Designing a Minibinder Against a Campylobacter Putative Periplasmic Protein

The target, possibly a single domain of the protein: MFYGNKNNKHVVKTDIKCDLNIKDCEILQNNEVIKFSFSPRPIRPIIPTSLKITGLDNLNKPSVVIKGVNMGEINADLIKKGNTYETTVVFNSCVDNMLYEIQIFEKNKFTGIKMQVIMPVR

The starting binder, of 66 residues: QRRFRDYVRNARVEDDDVTLRRLRRLERRYKRRGVQVQIFRDNDGYEYLIVIDNGRILVYVARRNQ

The site includes a target strand from Met71 to Asp77, a second stretch from Thr87 to Cys94, and a loop carrying Ile46 and Pro48. The binder's first strand pairs with target Glu73 and Asn75, while its first helix reaches target Ile46. Nothing here is measured: every structure and every effect on binding is a model's prediction. Each step mutates the template, meaning the best binder so far.

Step 1. F4M with A11L, both in the first helix, is predicted to reduce binding. Binder Phe4 only grazes target Asn92, and methionine finds no lasting partner, while Leu11 gains contact with target Ile46. These small changes do not explain the decline. The template stays.

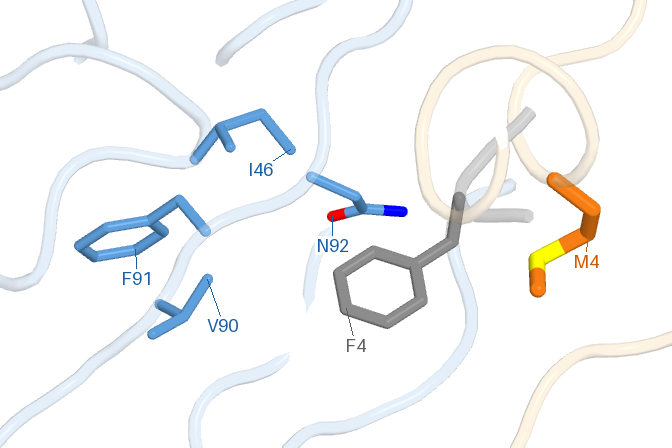
F4M beside target Ile46, Val90, Phe91 and Asn92, with the old side chain gray, the new one orange and target residues blue. Each close-up shows one of several predicted models, with close polar atoms joined by dashes; the description keeps to bonds found in a majority of the models.

Step 2. Y7N with I39V leaves the binder neither more nor less potent in the model. Binder Asn7 keeps tyrosine's contact with target Ile46, which binder Val8 now also touches, and adds a hydrogen bond to target Asn92. In the first strand, Val39 preserves the main-chain bond to target Asn75, which needs no particular side chain. Neither mutation is kept.

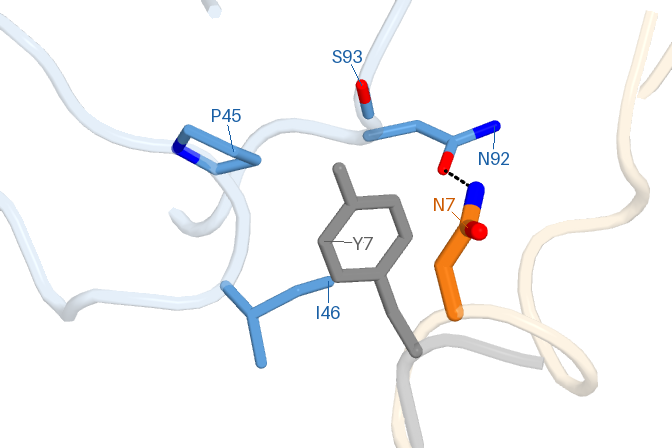
Y7N near target Ile46, Asn92 and Ser93.

Step 3. With A11L, Q36L and I39F, predicted affinity falls far below the template's. No reliable bound arrangement emerges. Binder Gln36, in the loop before the first strand, normally hydrogen-bonds to target Thr88, which a leucine side chain cannot do. Phenylalanine also adds bulk to the pairing strand. Either could matter, and all three mutations are discarded.

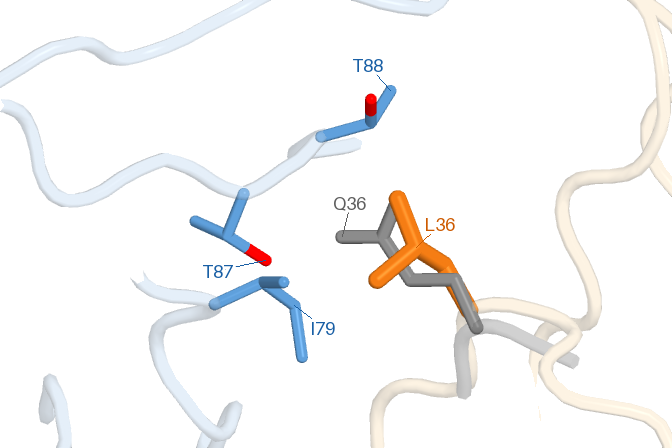
Q36L near target Ile79, Thr87 and Thr88.

Step 4. A11R with Q38R is predicted to reduce binding sharply, and the model cannot place the binder with confidence. Binder Ala11 has no stable contact, but Gln38, in the first strand, lies against target Ile74 and Val90 and hydrogen-bonds to the Val90 backbone. A long, charged arginine may fit poorly there. The template stands.

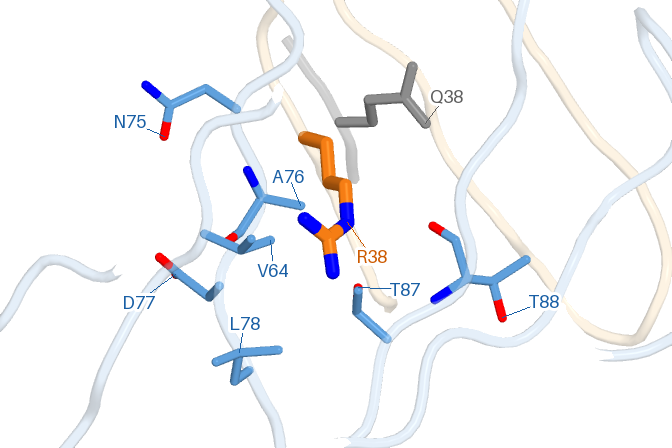
Q38R, laid onto the earlier design's pose, near target Asn75, Ala76, Asp77 and Thr88.

Step 5. Q36E, I39L and F40L render the binder far less potent in the model. Binder Glu36 still bonds to target Thr88 but loses its backbone, and trades target Thr87 for Ile79. Leu39 maintains strand pairing. Binder Phe40 covers target Met71, Gly72 and Glu73, whereas leucine meets only target Asn92. Losing a flat ring over this glycine-containing stretch is a plausible cost. None is retained.

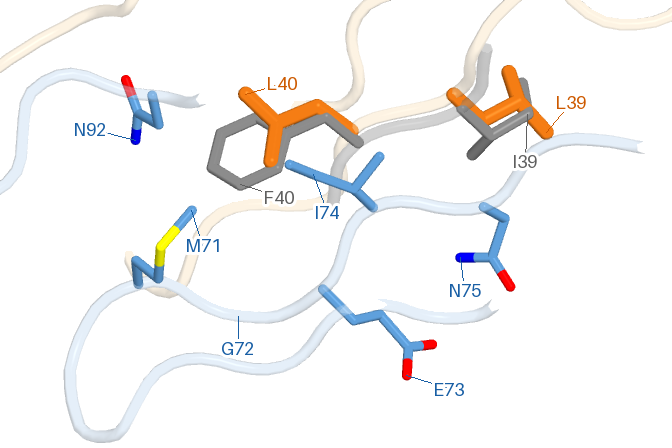
F40L and I39L along target Met71 to Asn75, with Asn92.

Step 6. After A11V, Q38L and R41N, expected affinity is greatly diminished, and the binder's placement is uncertain. Leucine at binder position 38 cannot reproduce glutamine's bond to the target Val90 backbone. Asparagine at 41 lacks the charge for arginine's salt bridge to target Glu73. These effects cannot be separated from that of Val11, and the template stays.

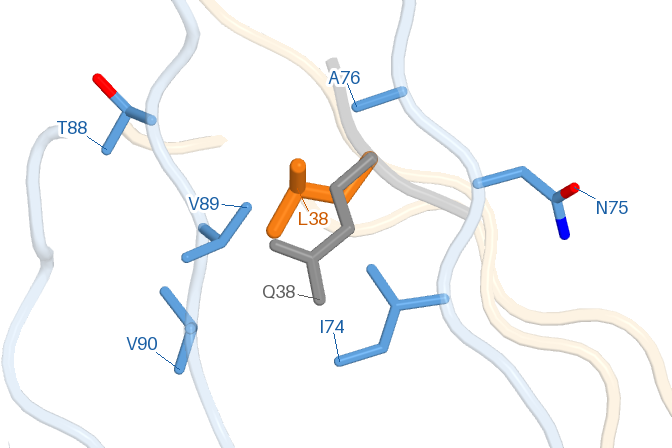
Q38L near target Ile74, Thr88 and Val90.

Step 7. Y7R with I57L has no appreciable predicted effect on binding. Binder Arg7 keeps target Ile46, reaches Ser93 and hydrogen-bonds to Asn92. In the binder's third strand, Leu57 retains target Val90 but gives up isoleucine's contacts with Ile46 and Pro48. Gain and loss may cancel, and neither mutation is adopted.

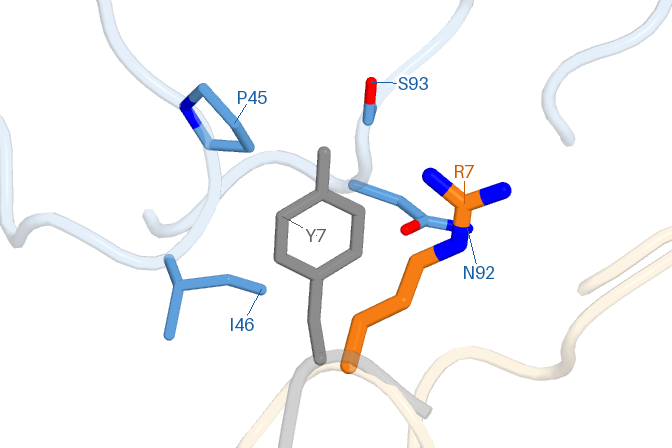
Y7R near target Ile46, Asn92 and Ser93.

Step 8. Q36S with V37A makes the binder much less potent by prediction, with no dependable docking. Serine may be too short to replace binder Gln36 against target Thr87 and Thr88. Binder Val37 only brushes target Ala76, so any harm from alanine might come through the binder's own fold. Both are dropped.

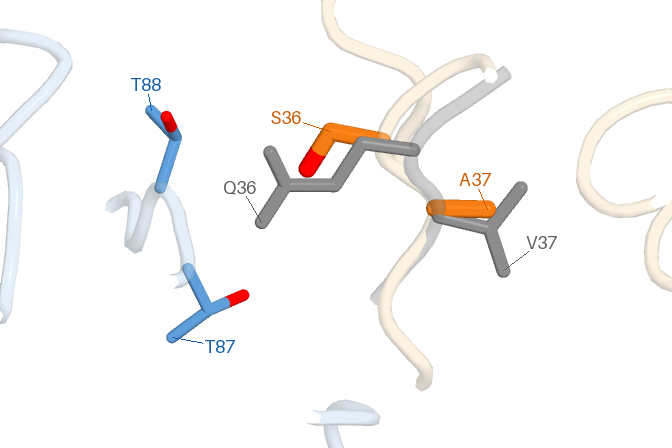
Q36S and V37A beside target Thr87 and Thr88.

Step 9. With Y7L and K31H, modelled affinity is diminished. Binder Leu7 still touches target Ile46. In the second helix, the shorter, mostly neutral His31 loses lysine's salt bridge to target Asp77, a likely cost. Binder Gln36 also releases the target Thr88 backbone, although binder Asn43 gains a bond to the target Asn70 backbone. The template is unchanged.

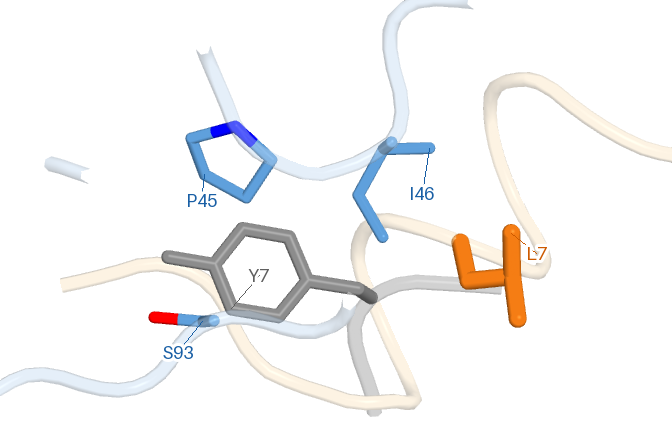
Y7L near target Pro45, Ile46 and Ser93.

Step 10. V8L with F40Y is predicted to enhance binding. Binder Val8 has no consistent partner, but the longer leucine reaches target Ile46. Binder Tyr40 keeps the ring over target Met71, Gly72 and Glu73 and adds a hydrogen bond to the Met71 backbone. Either addition could explain the gain, and this variant becomes the template.

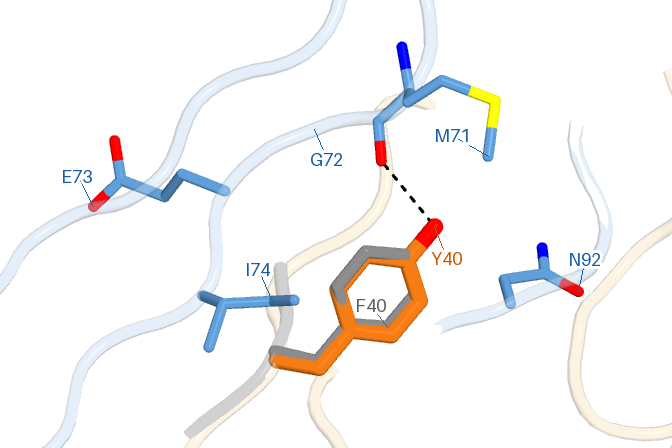
F40Y beside target Met71, Gly72 and Glu73.

Step 11. Q1M, Y7Q and R12G render the binder more potent in the model. Binder Met1 meets target Cys94, where glutamine made no lasting contact. In the current template, Tyr7 rests against target Ser93; Gln7 adds target Asn92 and a bond to the Ser93 backbone. Position 12, in a loop, remains unengaged. Binder Phe4 also gains target Phe91, and Tyr40 bonds to target Asn92. A closer fit along this target loop may be responsible. All three mutations enter the template.

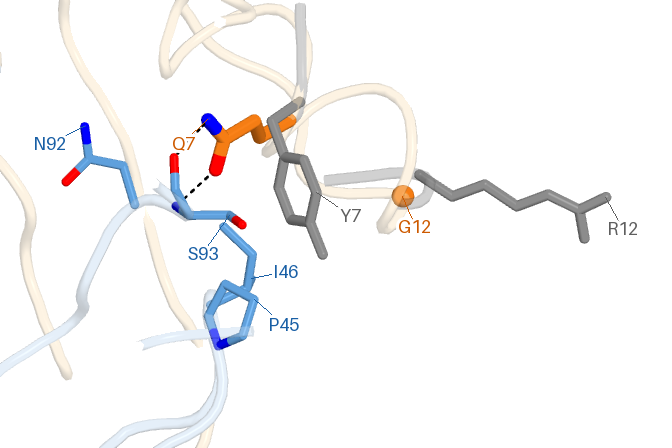
Y7Q and R12G, with target Ile46, Asn92 and Ser93.

Step 12. With Q36K and Y40F, predicted affinity is about retained. Binder Lys36 keeps a hydrogen bond to target Thr88 but loses Thr87. Phe40 gives up the bonds to target Met71 and Asn92, yet covers the same surface and also target Ile74. The ring therefore seems more important than its hydroxyl. The template stays.

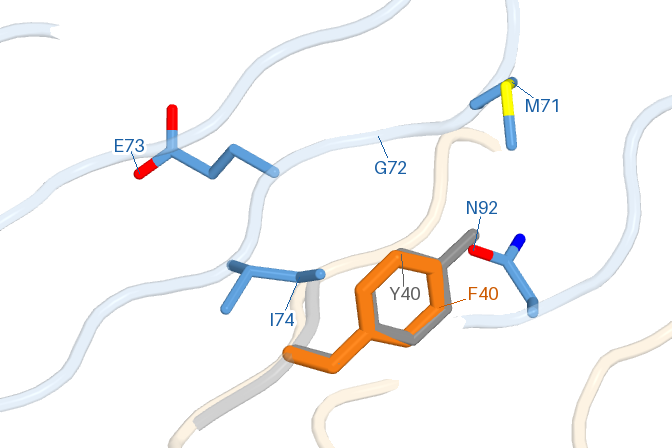
Y40F beside target Met71 to Ile74 and Asn92.

Step 13. L8R, Y40D and D42V are predicted to reduce binding severely. Binder Arg8 keeps target Ile46 and bonds to Asn92, while position 42 remains peripheral. Asp40 abandons nearly all of tyrosine's contacts and places a negative charge near target Glu73. Binder Phe4 also slips from target Ile46 and Phe91. As in step 5, ring loss is a likely contributor. The mutations are discarded.

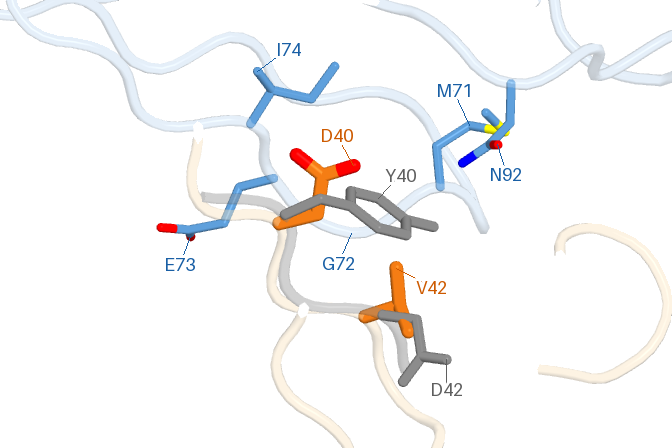
Y40D and D42V near target Met71, Gly72, Glu73 and Asn92.

Step 14. I50V with I57M leaves modelled potency much the same. In the second strand, binder Val50 settles against target Val90, which isoleucine only skimmed. Met57 keeps target Pro48 and also reaches Val90, while binder Ile52 loses it. The nonpolar side chains appear to redistribute the same work, and neither mutation is kept.

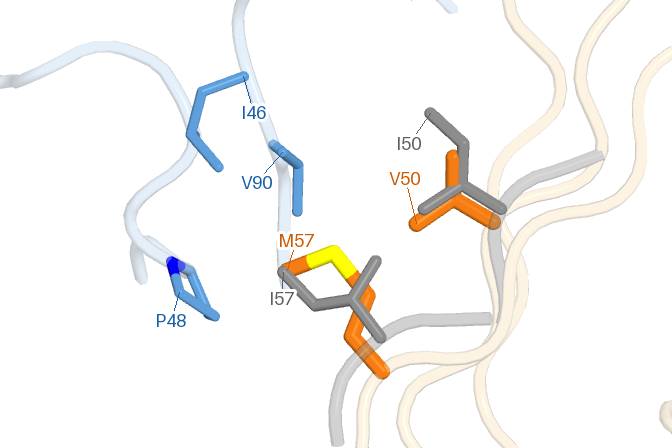
I57M and I50V near target Ile46, Pro48 and Val90.

Step 15. After F4E and Q38H, expected affinity is lower than the template's. Binder Phe4 contacts target Ile46, Val90, Phe91 and Asn92; glutamate keeps only Asn92. His38 preserves glutamine's contacts and adds target Ala76, Val89 and the Thr88 backbone, but binder Gln36 loses target Thr87. Charge beside a nonpolar patch, or displacement of Gln36, could outweigh the additions. The template stands.

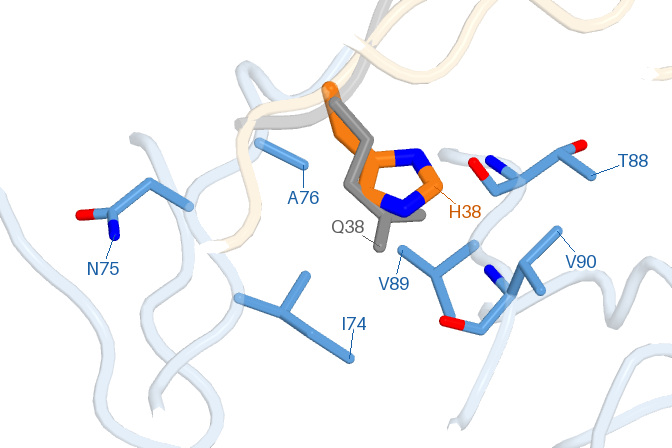
Q38H near target Ile74, Ala76, Thr88 and Val90.

Step 16. F4A with R41F is predicted to do little to binding. Binder Ala4 touches only target Asn92, so lost phenylalanine contacts alone are unlikely to explain step 15. Phe41 preserves the main-chain bond to target Glu73 and lies against that residue in place of the salt bridge. New contacts from binder Met1 to target Asn70 and binder Gln7 to target Ile46 may compensate. Neither mutation is adopted.

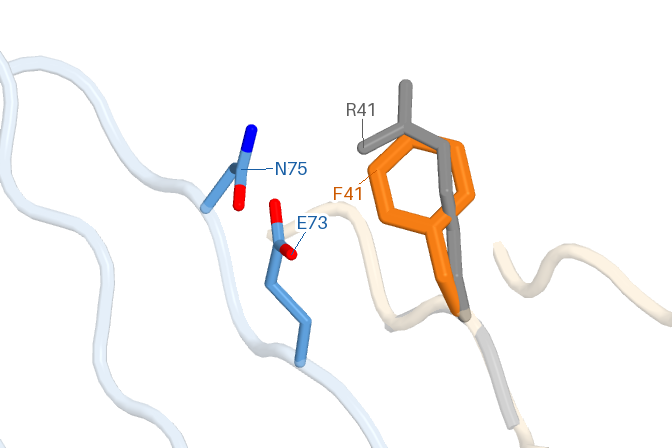
R41F beside target Glu73 and Asn75.

Step 17. Q7Y, Q38G and I52E render the binder far less potent by prediction, and its position on the target is unresolved. Tyrosine at binder position 7 was tolerated earlier. Glycine removes the side chain that bonds to the target Val90 backbone, and glutamate puts a charge where binder Ile52 meets target Thr88 and Val90. These two seem the likelier causes, and the template stays.

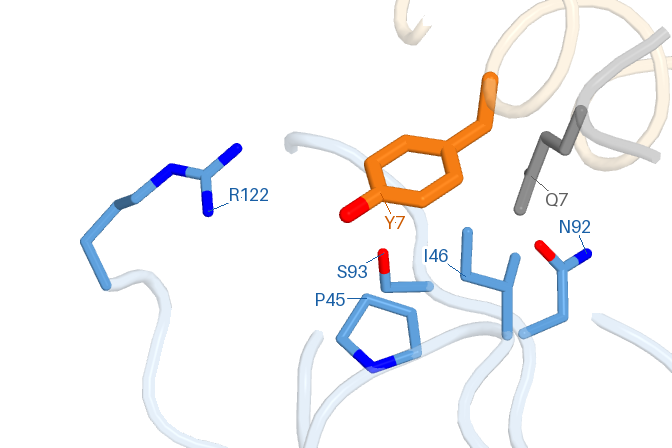
Q7Y near target Ile46, Asn92 and Ser93.

The best design comes from step 11 and carries Q1M, Y7Q, V8L, R12G and F40Y. Its interface is modelled with confidence, and it is predicted to bind far better than the starting binder.

Its sequence: MRRFRDQLRNAGVEDDDVTLRRLRRLERRYKRRGVQVQIYRDNDGYEYLIVIDNGRILVYVARRNQ

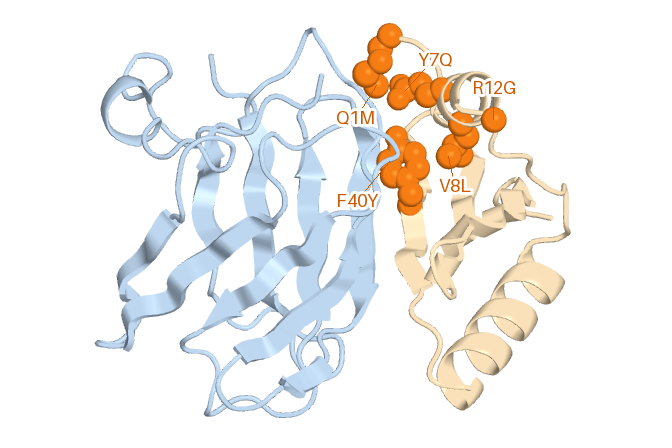
The whole final complex, with the target pale blue, the binder pale orange and side chains that differ from the start as orange spheres.

The predictions favor a binder whose strand pairs with target Glu73 and Asn75 through positions 39 and 41, with an aromatic ring at 40 over target Met71 to Glu73. They favor glutamine at 38 for the target Val90 backbone, a long hydrogen-bond donor such as glutamine or lysine at 36 for target Thr88, and lysine at 31 for target Asp77. Nonpolar side chains at binder positions 4, 8, 52 and 57 cover target Ile46, Pro48 and Val90, while Gln7 and Met1 extend the interface along target Asn92 to Cys94. Binder Phe4, Arg41 and the Tyr40 hydroxyl appear replaceable in some combinations.

The predictions argue against replacing Gln38, removing the ring at 40, shortening position 36 or making it nonpolar, and placing acidic residues at binder positions 4, 36, 40 or 52. Because every step combines mutations, these preferences remain inferences.